The starting design is an antibody Fv, a paired heavy and light variable domain, with no reliably predicted way of sitting on its target, a lipocalin-like domain-containing protein from Tenacibaculum.

Target sequence: MKRVIILLFLMLGTTSLSYSQELKTLVSGKWFVDSMKIGDEKFEFSDGKNWLELSPDGRYQVMMSNKEESGTWKLIAGAKELEFDNESFEENLKIEKITETMLLVSARNKETIYTMWLKK

Starting design: VH: QVHLVQSGAEVKEPGSSVTVSCKASGGSLSNYVISWVRQAPGQGLEWMGGIDVDSGTTTSAQRFQGRVTFTADESTTTVYMDLSSLRSDDTAVYYCARSLTFTLLKSLRDGFSVFLSWGQGTLVTVSS VL: EIVMTQSPATLSLSSGERATLSCRASRSIDSRVAWYQQKPGQAPRLLIYDASIRPTGFSARFAGSGSGTEFTLTISSLQSEDSAIYYCQQYYDTPSLTFGQGTKVEIK

Folding the sequences together gives this model.
């Protein structure tokens, strides 16, 4: 009985960690902002000057509008969210879609949805 | 899609006051500032001030302080600009425009102090 | 207050040519510049913000650049519908927002 319970906790723990590690690997890297939507307004970022770099060691750098900021980030894998140390971002970013070359994130404030499309 | 529709043209006497309305339709004004910009005939654009619709907080350009008032009626999604002590050089097209008060990134917060969408304009003519 | 100075006052070019519009700030304003297009009888329309970011609905032919005190709007292949007055605007010294006097673009 006790050994079976311990094995179940280990299996659940290792399964969650494997999923988290796979997602973290996909998310890690340098992402160039392609476009951003705020409610009904869409803004394009076609010049390669706006980017977010997520290092596997939990550090980030962001360049937006000629301003560079940095800090720490972490993946909340169960919620599919990116959490930041609140220096550059006002909200956690929810991962709506991710591939090896595309990242779609969103945040909600009241009735307004904020989305950002990034590419590698 | 938020559309801003303004009240019609006005002809006023010097020393009087005018109220221009700006009604939003097709969406919420939550997270928006409604600003006012005027344009005298053949001239450029001049920012007058604005109102944060959520908080009711207003800001006025220095040259209009004491003469301009901004109010909002959330039940009708309408913002009002009242300009008093009119003089002939107040003859202009008056535009309302909206900007956001919230940003996803703190570094972009001030980037939305620009005018994202505009009303059609209201011609106010002050007789000479 | 921050003075925004645009040049030239009028730019008269043929269709398909490259238009270059300049905007100079009286002091450094980082990248906090917007550009607006205003066609006759119409309200202004946001074209560029943060010096180089283009809203949805404008062609990639429109590009903004610059930082500090010198800013440029470029139209890479001028079309007849681009005939308008273009204004730059600073939003560095909030709440005191100021516009340039405008550059009129004409298609010959």
């Amino acid at each position: 009985m006790k050994r079976v319970i311990i094995l179940l906790f280990l299996m659940l723990g290792t399964t969650s960690l494997s999923y988290s590690q796979e997602l973290k690997t996909l998310v890690s890297g340098k992402w160039f902002v392609d476009s951003m939507k705020i409610g009904d307004e869409k803004f394009e970022f076609s010049d390669g000057k706006n980017w977010l770099e997520l290092s596997p060691d939990g550090r980030y750098q962001v360049m937006m509008s000629n301003k560079e900021e940095s800090g720490t980030w972490k993946l909340i894998a169960g919620a599919k969210e990116l959490e930041f140390d609140n220096e550059s971002f006002e909200e956690n970013l929810k991962i709506e879609k991710i591939t090896e070359t595309m990242l779609l994130v969103s945040a909600r404030n009241k009735e307004t949805i904020y989305t950002m499309w990034l590419k590698k | 899609q938020v559309h801003l529709v303004q009240s019609g043209a006005e002809v006023k006497e010097p020393g009087s006051s005018v109220t221009v309305s700006c009604k939003a339709s097709g969406g919420s004004l939550s997270n928006y500032v409604i600003s006012w910009v005027r344009q005298a005939p053949g001239q450029g654009l001049e920012w007058m001030g604005g109102i944060d619709v959520d908080s009711g907080t207003t800001t006025s350009a220095q040259r209009f302080q004491g003469r301009v008032t901004f109010t909002a009626d959330e039940s009708t999604t309408t913002v009002y600009m009242d300009l008093s002590s009119l003089r002939s050089d107040d003859t202009a097209v008056y535009y309302c425009a909206r900007s956001l008060t919230f940003t996803l990134l703190k570094s972009l917060r001030d980037g939305f102090s620009v005018f994202l969408s505009w009303g059609q304009g209201t011609l106010v003519t002050v007789s000479s | 207050e921050i003075v925004m100075t645009q040049s030239p006052a009028t730019l008269s070019l043929s269709s398909g040519e490259r238009a270059t519009l300049s905007c100079r700030a009286s002091r450094s304003i980082d990248s906090r510049v917007a550009w607006y297009q205003q066609k006759p009888g119409q309200a202004p329309r946001l074209l560029i913000y943060d010096a180089s970011i283009r809203p949805t609905g404008f062609s990639a032919r429109f590009a903004g650049s610059g930082s500090g005190t010198e800013f440029t709007l470029t139209i890479s292949s001028l079309q007849s519908e681009d005939s308008a007055i273009y204004y730059c605007q600073q939003y560095y010294d909030t709440p005191s927002l100021t516009f340039g006097q405008g550059t009129k673009v004409e298609i010959k």

All structures and effects described here come from computational predictions of the interface, not from measurements. Binder residues carry H: or L: for the heavy or light chain and are numbered sequentially along each, while target residues have no prefix. Each mutant is built from, and compared with, the incumbent, the best design so far.

## H:N31V/H:F102Y

If you tried H:N31V/H:F102Y, what would you anticipate for binding? Essentially no change is predicted. In the mutant's model, H:Val31 in CDR-H1 lies against Thr112 and Tyr114, and H:Tyr102 in CDR-H3 against Met36 and Phe45. These plausible nonpolar contacts bring no advantage, so the starting design stays.

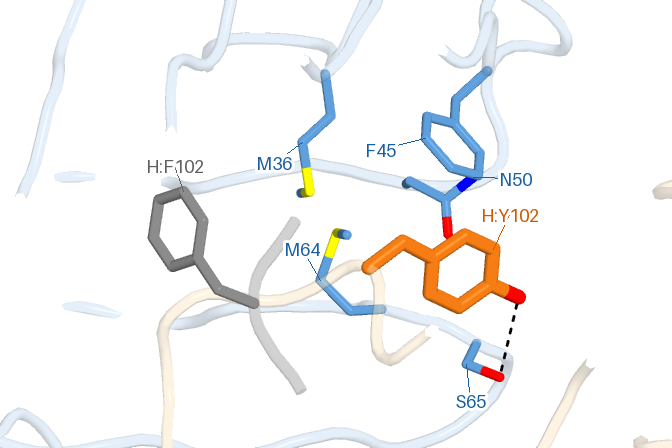
H:F102Y near Met36 and Phe45, with the old binder overlaid on the new pose, the old side chain gray, the new one orange and target residues blue. Here and below, any dashes link polar atoms that lie close in one sampled model; the text goes by what most predictions agree on, which may be fewer bonds.

## H:F102I/H:L105S/L:T56L

How would you characterise the impact of H:F102I/H:L105S/L:T56L on the bound state? Its predicted stability is about the same. Two CDR-H3 side chains shrink and a CDR-L2 threonine becomes hydrophobic, but neither design settles into a dependable pose, leaving no contacts to compare.

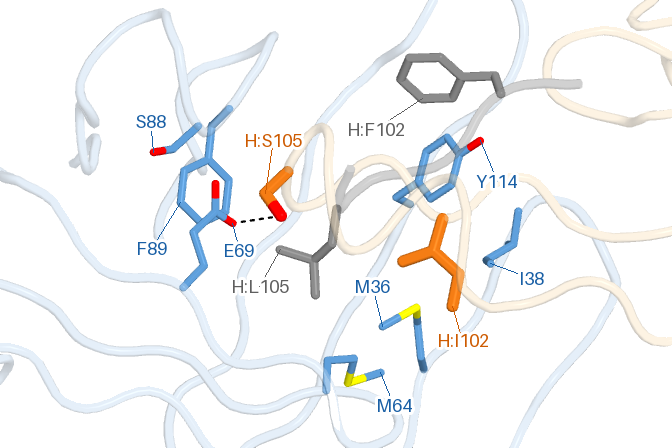
H:L105S and H:F102I, with Met36, Ile38, Met64 and Phe89 among the target residues shown.

## L:D30N

Is L:D30N an improvement over the incumbent? Yes, a predicted improvement, and it becomes the new incumbent. Replacing a carboxylate with a neutral amide in CDR-L1 yields a credible pose, with L:Asn30 grazing Ser65, Asn66 and Lys67. Shedding a negative charge may help on a target surface rich in glutamates, though such light contacts do not establish the cause.

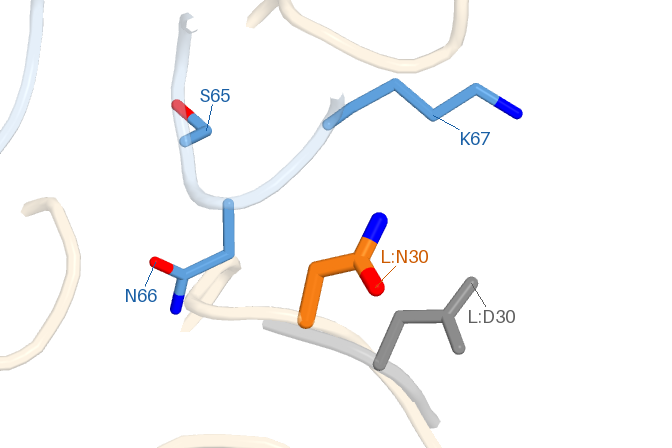
L:D30N beside Ser65, Asn66 and Lys67.

## H:T101A

Is H:T101A bad news for binding? Neither good nor bad, by prediction, and the incumbent stays. Neither threonine nor alanine at this CDR-H3 position touches the target consistently. Nearby changes appear to cancel: H:Phe102 trades Met36 and Ile38 for Glu90, and a hydrogen bond to Asn109 is lost while one to Tyr114 forms.

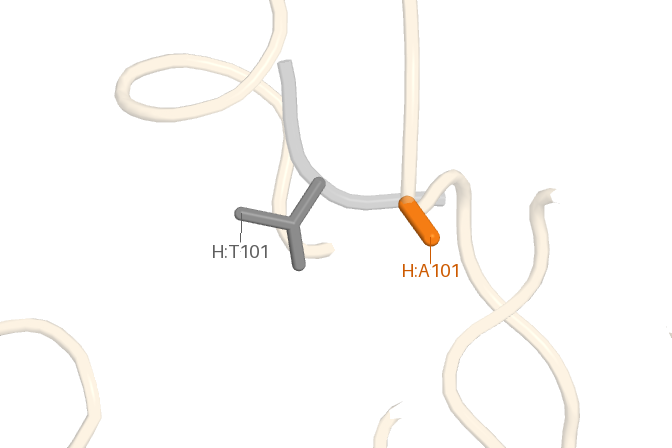
H:T101A, with the old binder overlaid on the new pose and no target residue near enough to draw.

## H:Y32I/H:R98G/H:D110T

Is H:Y32I/H:R98G/H:D110T neutral as far as binding goes? No, it is predicted to be detrimental and is dropped. In the incumbent, Glu41 takes a hydrogen bond from H:Tyr32 in CDR-H1 and a salt bridge from H:Arg98 in CDR-H3, while H:Asp110 only skims Met64 and Ser65. The mutant has no reliable pose. Removing both partners of Glu41 at once is a plausible cause, but no mutation is tested alone.

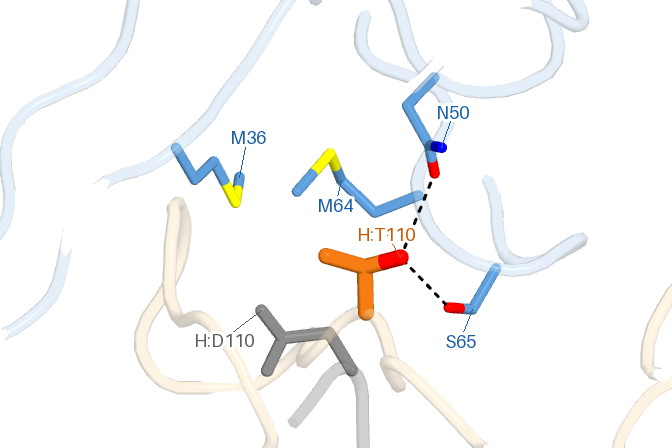
H:D110T near Met36, Asn50, Met64 and Ser65.

## H:F112P

Does H:F112P leave the target bound more firmly? No, less firmly in the prediction, so it is set aside. H:Phe112 in CDR-H3 rests on the hydrophobic patch of Ile38, Phe43 and Phe45. Proline offers less surface and constrains the backbone, either of which could explain why the pose becomes uncertain.

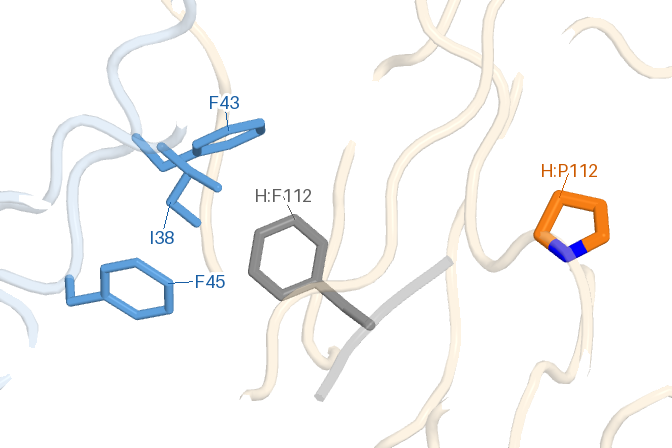
H:F112P by Ile38, Phe43 and Phe45, with the mutant overlaid on the earlier pose.

## H:S30D/L:I53V

What would you expect from H:S30D/L:I53V? A decline in predicted binding, and the incumbent stays. H:Ser30 in CDR-H1 has no consistent contact, while L:Ile53 in CDR-L2 leans on Glu44 and Phe45. The mutant adds a negative charge, trims a methyl group and loses its dependable pose. The contacts cannot say which change is responsible.

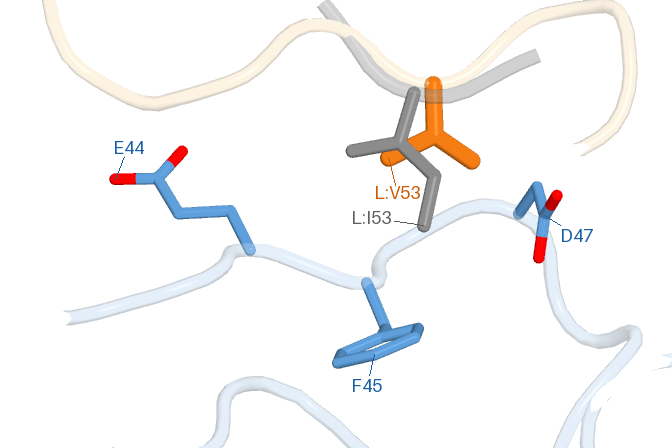
L:I53V beside Glu44, Phe45 and Asp47.

## H:S30H/H:Y32L/H:F102P

What does H:S30H/H:Y32L/H:F102P do to the bound state? It stabilises the modelled complex, and all three mutations are carried forward. The pose shifts. H:His30 reaches Glu111 to pack and hydrogen bond, which serine did not, while H:Leu32 gives up tyrosine's hold on Glu41. H:Pro102 touches Phe43 in place of the phenylalanine's broad footprint, which included Met36, Ile38 and Tyr114.

Elsewhere, H:Asp54 pairs with Lys110 and H:Leu104 reaches Met116. The benefit may come from the new seating as a whole.

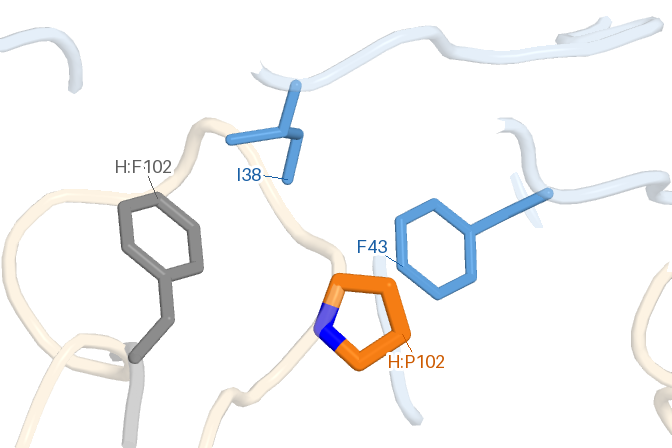
H:F102P near Ile38 and Phe43, with the old binder overlaid on the new pose.

## H:L104Y/H:L108P

Does H:L104Y/H:L108P improve on the incumbent? No, it is a predicted step backward and is discarded. In CDR-H3, H:Leu104 nestles against Phe89, Tyr114 and Met116. Tyrosine leaves Phe89, reaches Met36 and Leu93, and hydrogen bonds to the Ala107 backbone. H:Pro108 loses leucine's contact with Lys67, and salt bridges to Lys110 and Glu87 disappear. The larger ring or the stiffer loop may disturb the fit.

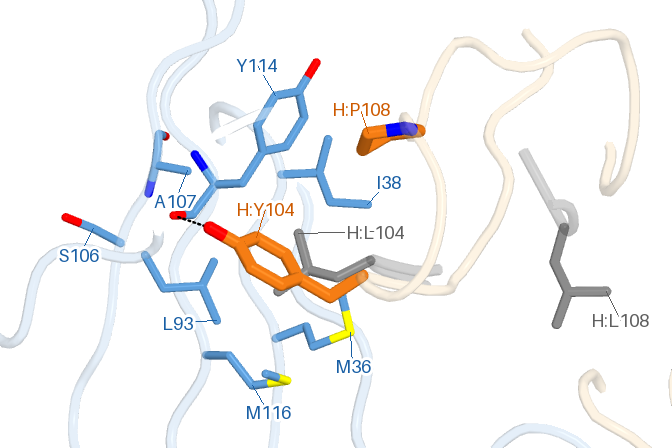
H:L104Y and H:L108P, with Met36, Leu93, Ala107, Tyr114 and Met116 among the target residues shown.

## H:L100I/H:S107R/L:Y49F

Would H:L100I/H:S107R/L:Y49F be bad news for binding? No, the prediction is good news, and this mutant takes over. H:Ser107 offered a hydrogen bond to Glu69. Arginine, long and positively charged, forms a salt bridge there, lies along Lys67 and hydrogen bonds to Asn86, including its backbone. H:Ile100 only brushes Phe43, and framework residue L:Phe49 keeps tyrosine's contact with that same ring. Arginine looks the likeliest contributor, although it is not tested separately.

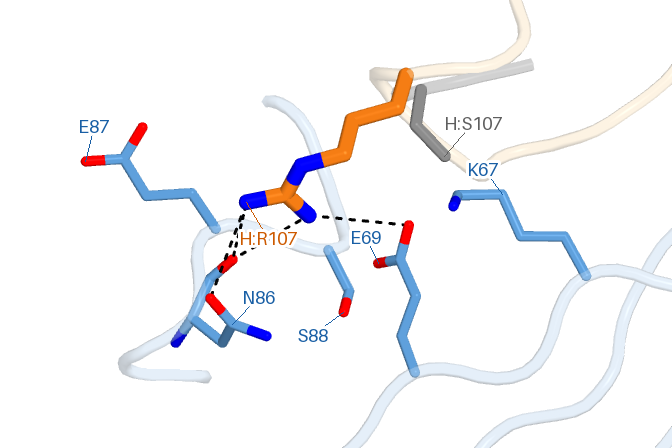
H:S107R among Lys67, Glu69, Asn86, Glu87 and Ser88.

## L:I53V/L:P55A

Is L:I53V/L:P55A a neutral change? No, it brings a large predicted benefit and becomes the incumbent. L:Val53 keeps isoleucine's contact with Phe45, while L:Ala55 settles against Phe43, which proline scarcely reached. In CDR-H3, H:Ile100 now meets Ile38, the H:Thr101 backbone hydrogen bonds to Tyr114, and H:Thr103 to Ser65.

Smaller side chains and a freer CDR-L2 backbone may let both chains seat better. L:I53V also appeared in an earlier, poorer mutant, so its partner mutation and background seem to matter.

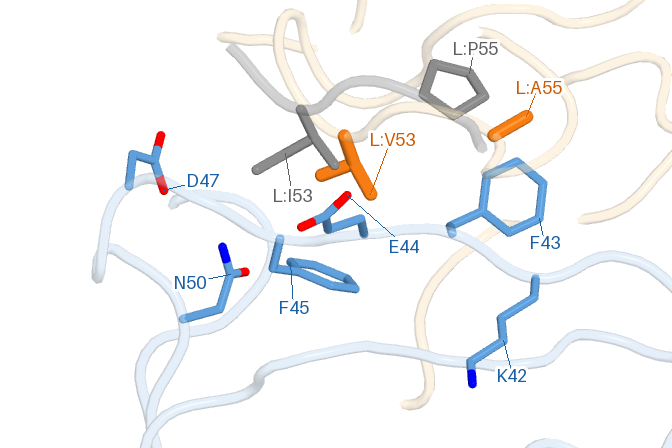
L:I53V and L:P55A along Lys42, Phe43, Glu44 and Phe45.

## H:T103F/L:F49V

Is the target held more firmly with H:T103F/L:F49V? No, less firmly as modelled, and neither mutation is kept. H:Phe103 gains packing against Phe45, Met64 and Ser65 but has no hydroxyl to maintain threonine's hydrogen bond to Ser65. L:Val49 still meets Phe43, though with a smaller side chain. H:Lys106 also loses its salt bridge to Glu87. The added packing apparently fails to repay these losses.

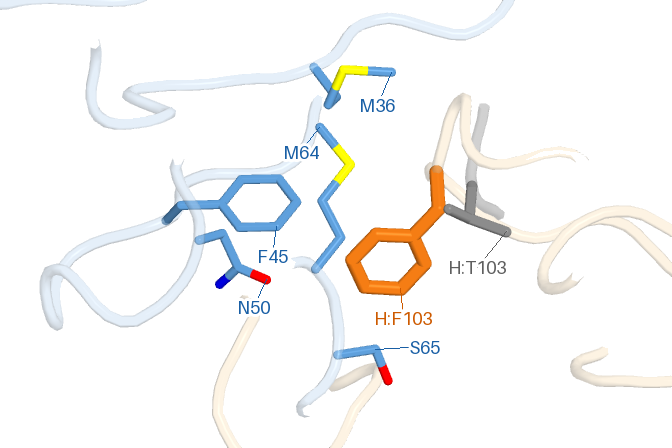
H:T103F near Phe45, Met64 and Ser65.

## H:L104Q/H:R109Q/L:N30H

What outcome would you anticipate for H:L104Q/H:R109Q/L:N30H? A steep decline in predicted binding, leaving the incumbent in place. The pose shifts, and polar H:Gln104 abandons Phe89, Tyr114 and Met116 to hover by Lys67 and Glu69. H:Gln109 loses arginine's packing on Asn109 and Tyr114, making only a backbone hydrogen bond to the latter. L:His30 loses asparagine's hydrogen bond to Asn66. Three footholds weaken together, so none can take the blame alone.

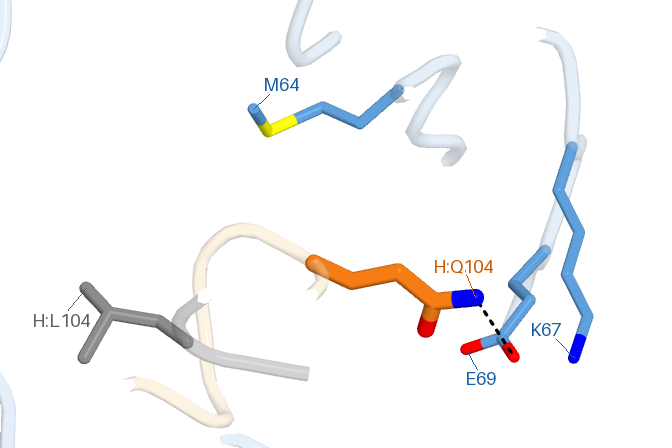
H:L104Q near Met64, Lys67 and Glu69, with the old binder overlaid on the new pose.

## H:D52L/L:S52Q

How does the bound state respond to H:D52L/L:S52Q? It is strongly destabilised in the prediction, and the mutant is rejected. H:Asp52 in CDR-H2 forms a salt bridge with Lys110, whereas uncharged leucine finds no lasting contact. L:Gln52 in CDR-L2 preserves serine's hydrogen bond to Asp47 and adds contact with Lys49. Heavy-chain hydrogen bonds to Thr112 and Tyr114 also vanish, suggesting that the aspartate helps secure this side of the interface.

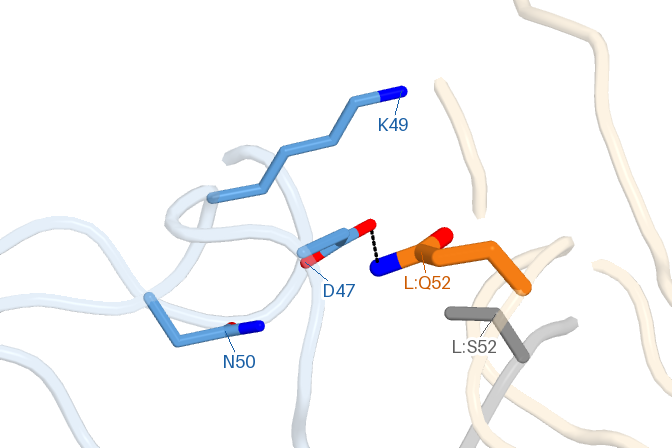
L:S52Q beside Asp47, Lys49 and Asn50.

## The resulting design

The best design overall combines H:S30H/H:Y32L/H:L100I/H:F102P/H:S107R with L:D30N/L:Y49F/L:I53V/L:P55A. It has a confidently modelled interface and is predicted to bind far better than the start.

Final design: VH: QVHLVQSGAEVKEPGSSVTVSCKASGGSLHNLVISWVRQAPGQGLEWMGGIDVDSGTTTSAQRFQGRVTFTADESTTTVYMDLSSLRSDDTAVYYCARSITPTLLKRLRDGFSVFLSWGQGTLVTVSS VL: EIVMTQSPATLSLSSGERATLSCRASRSINSRVAWYQQKPGQAPRLLIFDASVRATGFSARFAGSGSGTEFTLTISSLQSEDSAIYYCQQYYDTPSLTFGQGTKVEIK

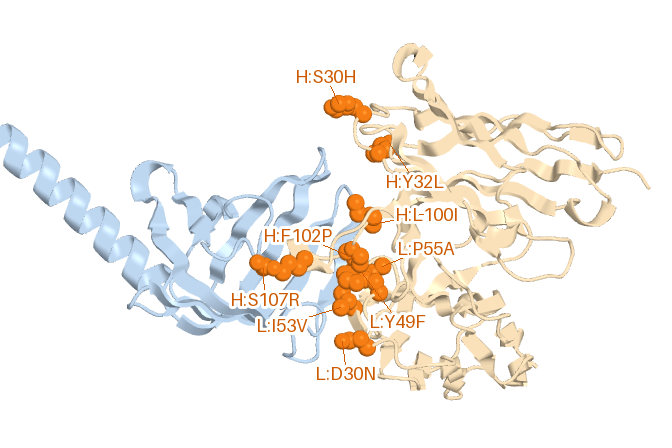
The whole final complex, with the target pale blue, the binder pale orange and side chains that differ from the start as orange spheres.

## What this target wants

The predictions favor hydrophobic cover on two patches. H:Leu104 and H:Leu105 in CDR-H3 together cover Val62, Met64, Phe89, Tyr114 and Met116. Around Phe43 and Phe45 sit L:Leu46, aromatic L:Phe49 and compact L:Val53 and L:Ala55, with H:Ile100 on nearby Ile38. L:Arg54 and L:Thr56 add backbone hydrogen bonds to Glu44 and Lys42.

Around these patches, the models favor matched charges: H:Arg107 for Glu69, H:Lys106 for Glu87, L:Arg54 for Glu44 and H:Asp52 for Lys110. Small polar side chains suit Ser65 and Asn66, as H:Thr103 and L:Asn30 show, and long H:Arg109 lies against Tyr114.

The predictions disfavor proline at H:112 and, with less certainty because these mutations came in combinations, tyrosine or glutamine at H:104, proline at H:108, and trading the polar contacts of H:Asp52 or H:Thr103 for hydrophobic bulk.